The target is the toxin HicA from Dehalococcoides: MSIEKLINQIKANPNKVTEADCDKLLIASGYELRRSAGSHKVYHKANSMPITIISPKSSKYVRPEYVERMTKMLKLGE

The starting antibody Fv, numbered sequentially along each chain: VH: QVKLVESGGGVVQPGRSLRLSCEASGFTFSDYGMHWVRQAPGKGLEWVAVIEDDAKYTYYADSVKGRFTISRDNSKNTVFMQMDSLRAEDTAVYYCHRSPPDDSLIFDYWGQGTLVTVSS VL: DIQMTQSPSTLSASVGDRVTITCRASQSISSFLAWYQQKAGKAPKLLIYKASTLQSGVPSRFSGSGSETDFTLTISSLQPDDVATYYCQQGFDGPPTFGQGTKVEIK

Predicted structure:
């Protein structure tokens, strides 16, 4: 799937975004995955604030407020 | 109990340098990103810089880019800020603080602060 | 950068009063807002994060509400120990930014 198509899908339904979706987009945006604690994933990029992705244990989807923050921090649309 | 102790503040002339230190205890320091925030006398809070848990990633407020350098030594549980080319507008109490491993933009514990005064 | 604007700048109230402080973001920050209490001569202390989640050890008389751009910190019954300056802070985008503060005093 192209990054552009992935971006459009994430913006269209932030409630159905997986960790794999976020990882693909963040890596394509120049971020590197860094481990922190438990089910939390923190991504780093030089000269940028870190981006945190959180997935509840009981769900394959990232919590939508973290998807929204990721989208805004990556400046996707606007 | 989480404890953060800043030091290295003082009075200096514009253009000079200072090095701030913040010693941490009561938690696994290497799991936490560390930040500096400053407060000019009688003013509000301004975020200054962050260094991630592994020291590889840093980010600075525009007002200090190129002049300030944040670093850390996880073996000494200490975060540092080298402040070069100091200006009067850098006069403030400087607080170090940690953020939780799962959200580096929340500042759950702060040190007591160290005062930097830049005056001619 | 996202600008955070607090209201009022200073608030005087009696012990037992309900106190409300507002914070407005210049753009939506979803629920990524924190409230801090700073007593004179001390470092700030986290009270509330994610707009409405109380930090451990914070008295239940403190509560937070709001989302998107408009947020409120409420002290249900003001106590002498609550005399402080309160700051909101967004953690949504760009560098974290703080409101200018609200000083709460006892009449």
């Amino acid at each position: 799937m192209s990054i552009e198509k992935l971006i459009n899908q994430i913006k269209a339904n932030p409630n159905k975004v997986t960790e794999a979706d976020c990882d693909k987009l963040l890596i394509a945006s120049g971020y590197e995955l860094r481990r922190s604690a438990g089910s939390h994933k923190v991504y780093h990029k030089a000269n940028s604030m870190p981006i945190t992705i959180i997935s509840p244990k009981s769900s394959k989807y990232v919590r939508p407020e973290y998807v929204e923050r990721m989208t805004k921090m990556l400046k996707l649309g606007e | 109990q989480v404890k953060l102790v800043e030091s290295g503040g003082g009075v200096v002339q514009p253009g000079r340098s200072l090095r701030l230190s913040c010693e941490a205890s009561g938690f696994t320091f290497s799991d936490y990103g560390m930040h500096w925030v400053r407060q000019a006398p009688g003013k509000g809070l301004e975020w200054v810089a962050v260094i991630e848990d592994d020291a590889k990633y840093t980010y600075y407020a525009d007002s200090v880019k190129g002049r300030f350098t944040i670093s850390r030594d996880n073996s000494k549980n200490t975060v540092f800020m080298q402040m070069d080319s100091l200006r009067a507008e850098d006069t403030a109490v400087y607080y170090c603080h940690r953020s939780p491993p799962d959200d580096s933009l929340i500042f759950d514990y702060w040190g007591q602060g160290t005062l930097v005064t830049v005056s001619s | 950068d996202i600008q955070m604007t607090q209201s009022p700048s200073t608030l005087s109230a009696s012990v037992g009063d309900r106190v409300t402080i507002t914070c407005r973001a210049s753009q939506s920050i979803s629920s990524f807002l924190a409230w801090y209490q700073q007593k004179a001569g001390k470092a700030p202390k986290l009270l509330i994060y994610k707009a409405s989640t109380l930090q451990s050890g914070v008295p239940s008389r403190f509560s937070g509400s709001g989302s998107e751009t408009d947020f409120t910190l409420t002290i249900s019954s003001l106590q002498p120990d609550d005399v402080a300056t309160y700051y909101c802070q967004q953690g949504f985008d760009g560098p974290p930014t703080f409101g200018q503060g609200t000083k709460v005093e006892i009449k």

All structures and binding outcomes here are computed predictions, and none comes from an experiment.

## Round 1: E52A and P96Y

What happens when heavy-chain E52A is paired with light-chain P96Y? Glu52, in CDR-H2, rests against the target's His44 and Pro50, while Pro96, in CDR-L3, touches the target's Met49.

Result: The pair is predicted to be damaging, and the starting design stays. The variant cannot be placed reliably on the target. Lost contact at position 52 or crowding at 96 could be responsible.

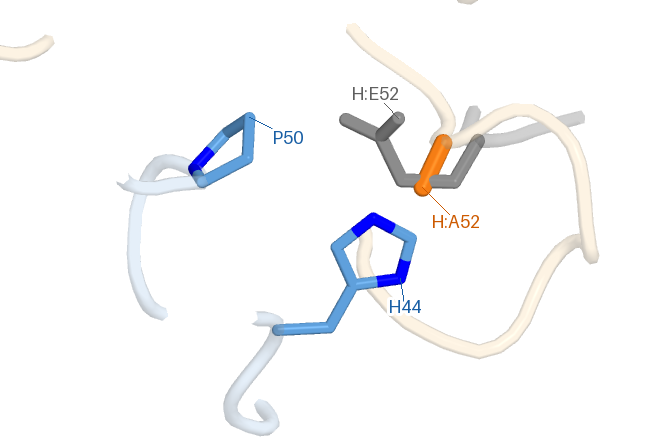
Heavy-chain E52A is overlaid on the earlier design's pose near His44 and Pro50, with the old side chain gray, the new one orange and target residues blue. Each close-up shows one of several predicted models, with close polar atoms joined by dashes; a bond that most other predictions lack is treated as absent in the text.

## Round 2: E52D

What does heavy-chain E52D do? It keeps the negative charge but shortens the side chain lying against the target's His44 and Pro50.

Result: A large predicted gain makes this the best design so far. Asp52 still touches His44 and forms a salt bridge with the target's Arg34, while heavy-chain Lys56 pairs with the target's Glu32. The shorter side chain probably positions its charge better.

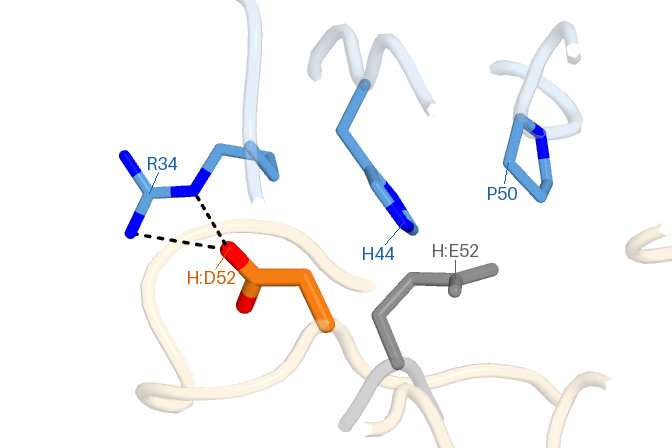
Heavy-chain E52D is shown with the target's Arg34, His44 and Pro50.

## Round 3: G94N

How does light-chain G94N fare? Gly94, in CDR-L3, has no side chain and only grazes the target's Met49.

Result: The replacement is predicted to be tolerated, with no real change, and is not kept. Asn94 settles against Met49, but hydrogen bonds elsewhere are both made and broken, perhaps cancelling out.

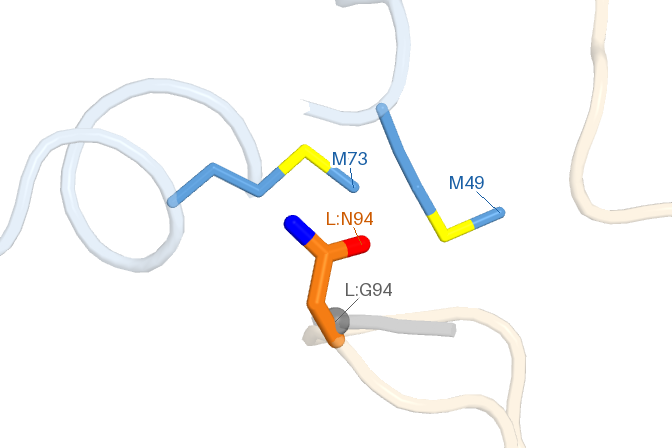
Light-chain G94N is shown with the target's Met49 and Met73.

## Round 4: F92H

What follows from light-chain F92H? Phe92, in CDR-L3, lies across Glu68, Arg69 and Lys72 on a target helix.

Result: This brings a large predicted loss, so Phe92 stays. His92 reaches Arg69 and Lys72 but not Glu68, and light-chain Gln27 loses its hydrogen bond to Lys72. A smaller, more polar ring probably covers the hydrocarbon stems of these side chains less well.

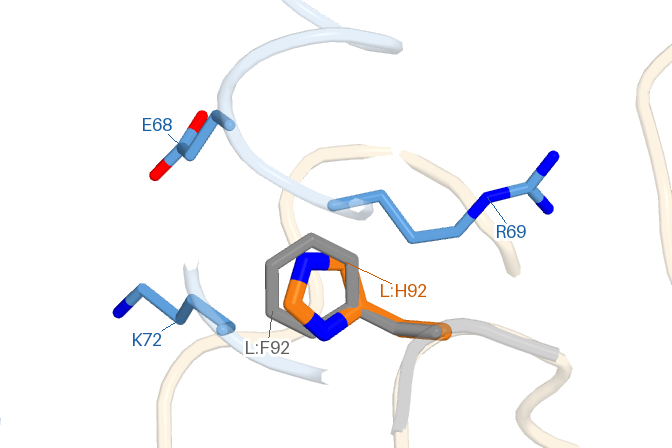
Light-chain F92H is shown with the target's Glu68, Arg69 and Lys72.

## Round 5: G94Y

What about light-chain G94Y, which puts an aromatic ring where glycine skims the target's Met49?

Result: It is predicted to be very harmful and is dropped. Tyr94 does contact Met49, but heavy-chain Asp52 loses its salt bridge to the target's Arg34, and heavy-chain Tyr57 its hydrogen bond to Glu32. The ring's bulk may shift the whole binder.

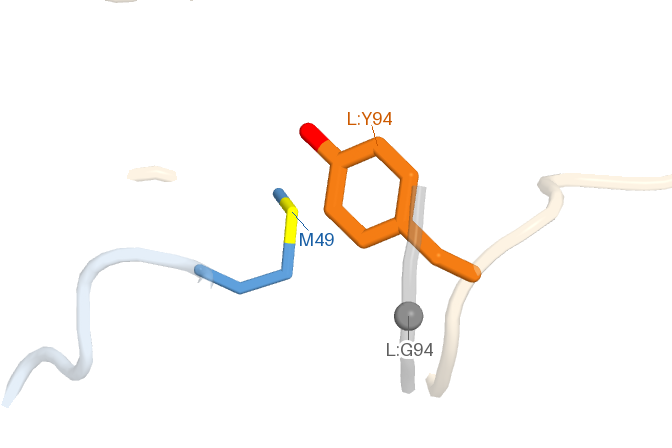
Light-chain G94Y is shown with the target's Met49.

## Round 6: G94L

How does light-chain G94L compare? A branched, hydrophobic side chain replaces the same glycine at the edge of the target's Met49.

Result: The predicted loss is large, and Gly94 remains. No dependable binding arrangement emerges. Since asparagine is tolerated and tyrosine is not, the site may suit only compact or polar residues.

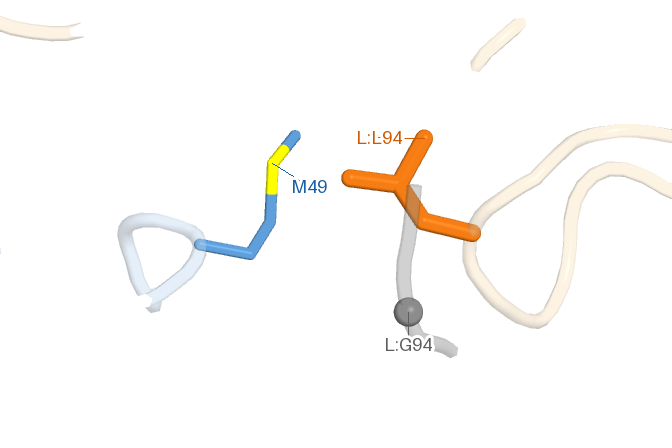
Light-chain G94L is shown with the target's Met49.

## Round 7: Y57F

What is the effect of heavy-chain Y57F, which removes a hydroxyl in CDR-H2? Tyr57 hydrogen-bonds to the target's Glu32 and lies against it, Arg34, His44, Lys45 and Ala46.

Result: The replacement is predicted to be harmless but no improvement, so Tyr57 is retained. Phe57 gives up the hydrogen bond and keeps the other contacts, suggesting that the ring matters more than the hydroxyl.

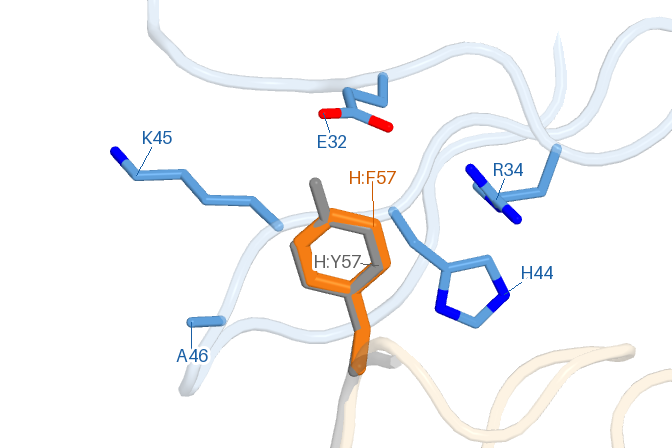
Heavy-chain Y57F is shown with the target's Glu32, Arg34, His44, Lys45 and Ala46.

## Round 8: G33I and S104P

What do heavy-chain G33I and S104P do together? Gly33, in CDR-H1, has no consistent target contact. Ser104, in CDR-H3, hydrogen-bonds to the target's Thr52 through both backbone and side chain.

Result: The pair is predicted to be advantageous, and both enter the best design so far. Ile33 meets the target's His44 and Pro104 meets Pro50. Added nonpolar contact may outweigh the lost hydrogen bonds, and proline may stiffen the loop, but neither replacement can be credited alone.

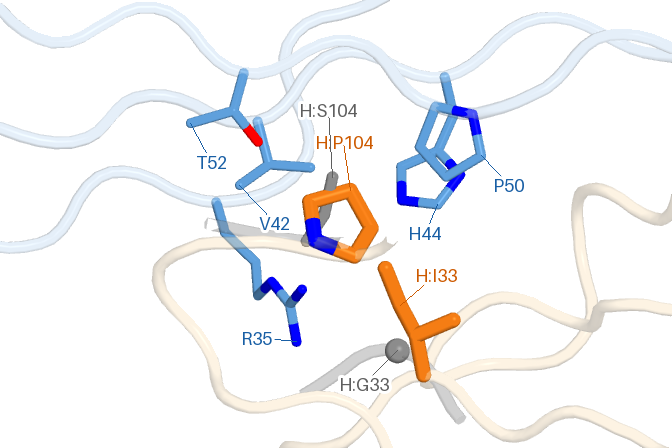
Heavy-chain S104P and G33I are shown with the target's Arg35, Val42, His44, Pro50 and Thr52.

## Round 9: K56R

How does heavy-chain K56R play out? Lys56, in CDR-H2, forms a salt bridge with the target's Glu32 and touches the similarly charged Arg34.

Result: Predicted binding is essentially unchanged, and Lys56 stays. Arg56 keeps the salt bridge and remains near Arg34, though no longer resting on it. Either positive side chain appears to serve.

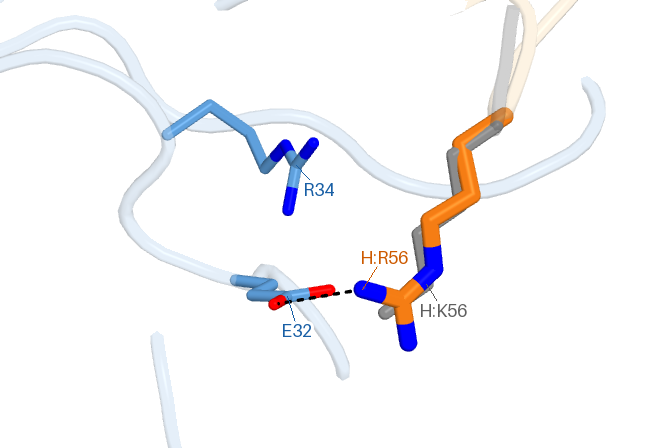
Heavy-chain K56R is shown with the target's Glu32 and Arg34.

## Round 10: K56R and G94N

What if heavy-chain K56R and light-chain G94N are combined? Lys56 pairs with the target's Glu32 beside Arg34, and Gly94 brushes Met49.

Result: The combination is predicted to be tolerated, without a gain, and neither is adopted. Arg56 preserves the salt bridge and Asn94 leans on Met49, much as each does separately.

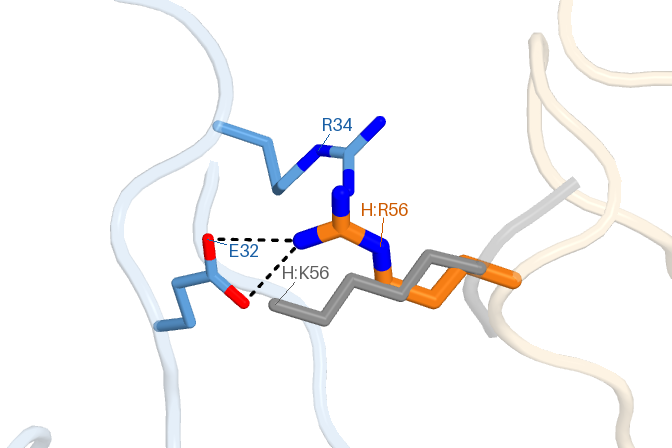
Heavy-chain K56R is shown in this paired variant with the target's Glu32 and Arg34.

## Round 11: I33D and Y59L

What comes of heavy-chain I33D with Y59L? Ile33 touches the target's His44, and Tyr59, in CDR-H2, covers its loop at Asn47, Ser48 and Met49.

Result: A predicted loss leaves the best design so far unchanged. Asp33 gains a salt bridge to the target's Arg35 and a hydrogen bond to His44, and Leu59 still reaches the loop. However, heavy-chain Thr58 loses its backbone hydrogen bond with Asn47. That loss, or the cost of stripping water from aspartate, may outweigh the new bonds.

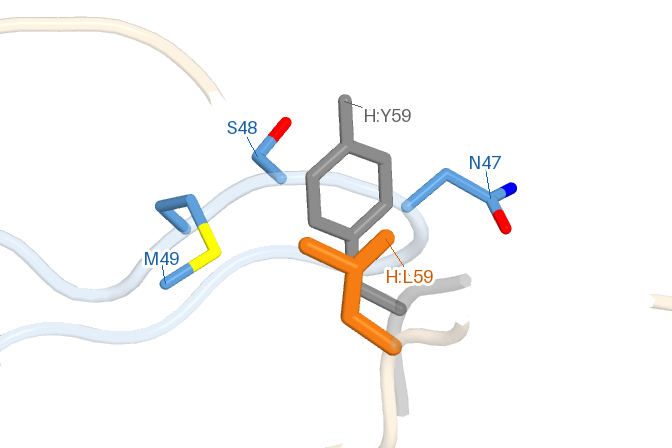
Heavy-chain Y59L is shown with the target's Asn47, Ser48 and Met49.

## Round 12: K56R and G91L

How does heavy-chain K56R fare alongside light-chain G91L? Lys56 pairs with the target's Glu32, while Gly91, in CDR-L3, hydrogen-bonds to Arg69 through its backbone.

Result: The two are predicted to be helpful and join the best design so far. Both bonds persist, and contacts shift elsewhere: heavy-chain Asp53 pairs with the target's Arg34, while heavy-chain Asp103 parts from Arg69. As K56R alone is neutral, G91L probably drives the gain. Leu91 adds no target contact, so it may act by shaping the loops.

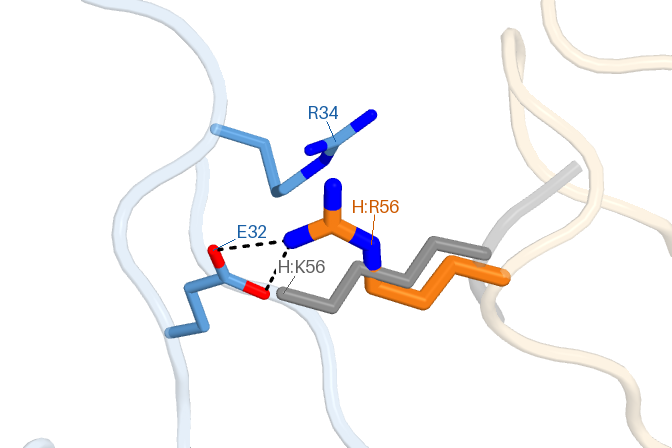
Heavy-chain K56R is shown with the target's Glu32 and Arg34.

## Round 13: S28T and F32R

What do light-chain S28T and F32R do in CDR-L1? Ser28 only just reaches the target's Glu68, whereas Phe32 sits against Glu65, Tyr66 and Arg69.

Result: The pair is predicted to be severely damaging and is discarded. The modelled complex is too uncertain to read contacts from. Exchanging a ring for a positive charge beside Arg69 is a plausible cause, though S28T is not ruled out.

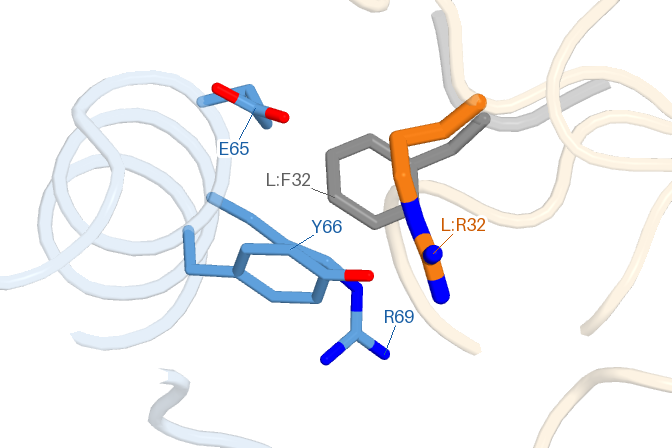
Light-chain F32R is overlaid on the earlier design's pose near the target's Glu65, Tyr66 and Arg69.

## Round 14: Y59H and P96M

What happens with heavy-chain Y59H and light-chain P96M? Tyr59 spans the target's Asn47, Ser48 and Met49, and Pro96 also touches Met49.

Result: There is a large predicted loss, and neither is carried forward. Both new residues touch Met49, but His59 no longer reaches Asn47 or Ser48. Reduced coverage of that loop, a looser CDR-L3 without proline, or both could explain it.

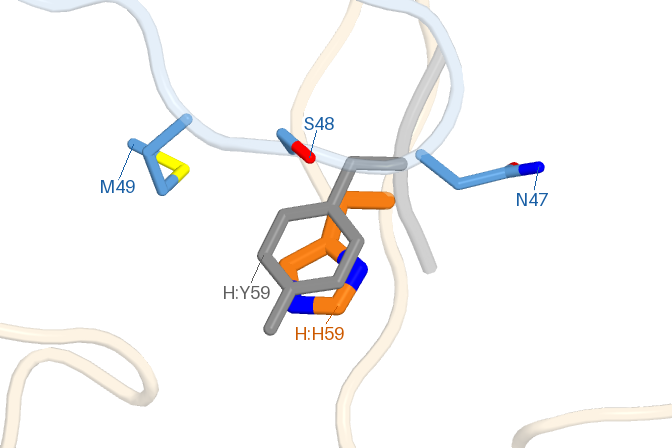
Heavy-chain Y59H is shown with the target's Asn47, Ser48 and Met49.

## Round 15: D53E

What does heavy-chain D53E change? It lengthens Asp53, a CDR-H2 residue that forms a salt bridge with the target's Arg34.

Result: The replacement is predicted to be harmless, leaving things about level, and Asp53 stays. Glu53 loses the bridge and only skirts the target's Arg35 and His44. Neighboring acidic residues may make that bridge dispensable.

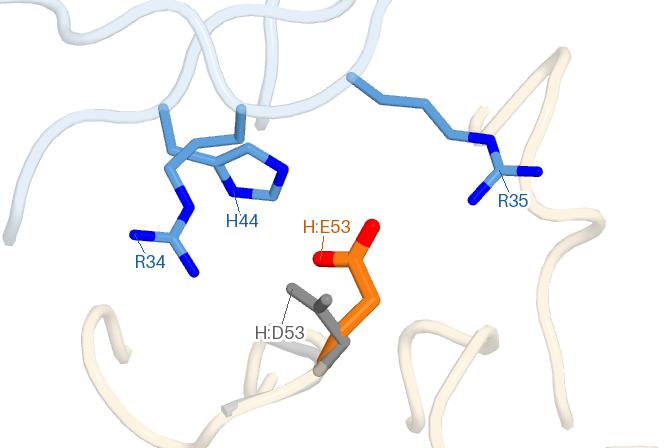
Heavy-chain D53E is shown with the target's Arg34, Arg35 and His44.

## Round 16: G94N

How does light-chain G94N fare with heavy-chain Arg56 and light-chain Leu91 in place? Gly94 still makes only glancing contact with the target's Met49.

Result: This time it yields a predicted gain and enters the best design so far. Asn94 nestles against the target's Ser48 and hydrogen-bonds to it and to the Met49 backbone. Heavy-chain Phe107 also meets Met49. Only Leu91 distinguishes this variant from that of round 10, so it may position the loop for these bonds.

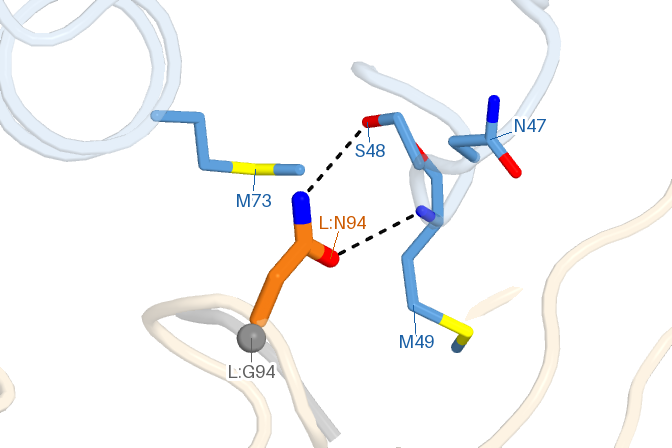
Light-chain G94N is shown with the target's Asn47, Ser48, Met49 and Met73.

## Round 17: F32V and N94Y

What follows from light-chain F32V with N94Y? Phe32 contacts the target's Glu65, Tyr66 and Arg69, and Asn94 hydrogen-bonds to Ser48 and the Met49 backbone.

Result: The pair is predicted to be very harmful and is set aside. No trustworthy placement on the target is found. Valine offers less surface than phenylalanine, and tyrosine at 94 also fares badly in round 5, so either could contribute.

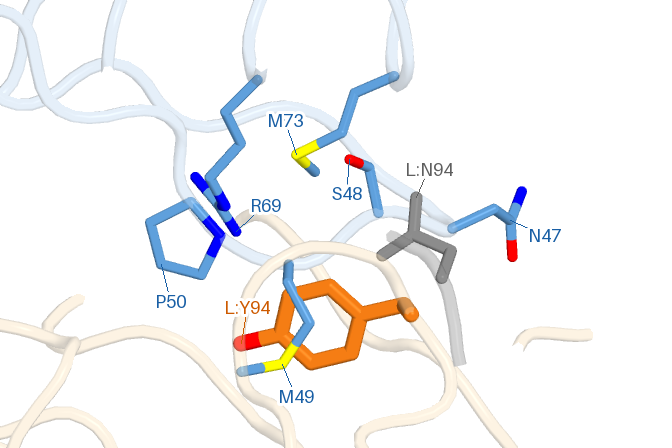
Light-chain N94Y is overlaid on the earlier design's pose near the target's Asn47, Ser48, Met49, Pro50, Arg69 and Met73.

## The final design

The best design overall comes from round 16: VH: QVKLVESGGGVVQPGRSLRLSCEASGFTFSDYIMHWVRQAPGKGLEWVAVIDDDARYTYYADSVKGRFTISRDNSKNTVFMQMDSLRAEDTAVYYCHRSPPDDPLIFDYWGQGTLVTVSS VL: DIQMTQSPSTLSASVGDRVTITCRASQSISSFLAWYQQKAGKAPKLLIYKASTLQSGVPSRFSGSGSETDFTLTISSLQPDDVATYYCQQLFDNPPTFGQGTKVEIK

It carries heavy-chain G33I, E52D, K56R and S104P and light-chain G91L and G94N. Its interface is modelled with confidence, and it shows a large predicted gain over the start.

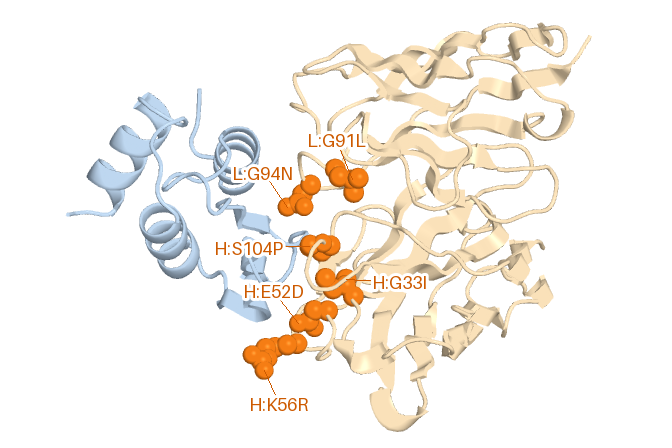
The final complex has the target in pale blue, the binder in pale orange and the side chains that differ from the start as orange spheres.

## What does HicA want from a binder?

Along the target's strands, the predictions favor acidic residues facing Arg34 and Arg35, notably the short heavy-chain Asp52, with lysine or arginine at heavy-chain 56 facing Glu32. An aromatic ring at heavy-chain 57 suits the surface around His44. Nonpolar heavy-chain Ile33 and Pro104, favored as a pair, cover His44, Val42 and Pro50.

At the target's Asn47 to Met49 loop, the predictions favor keeping heavy-chain Tyr59 and light-chain Pro96, although neither is varied alone. Light-chain 94 does best with a compact hydrogen-bonding asparagine, provided light-chain Leu91 accompanies it. Against the helix from Glu65 to Lys72, they favor phenylalanine at light-chain 92 and, less certainly, at light-chain 32.

The predictions argue against bulky leucine or tyrosine at light-chain 94, against giving up those phenylalanine rings, and against assuming that an extra salt bridge or contact must be a gain.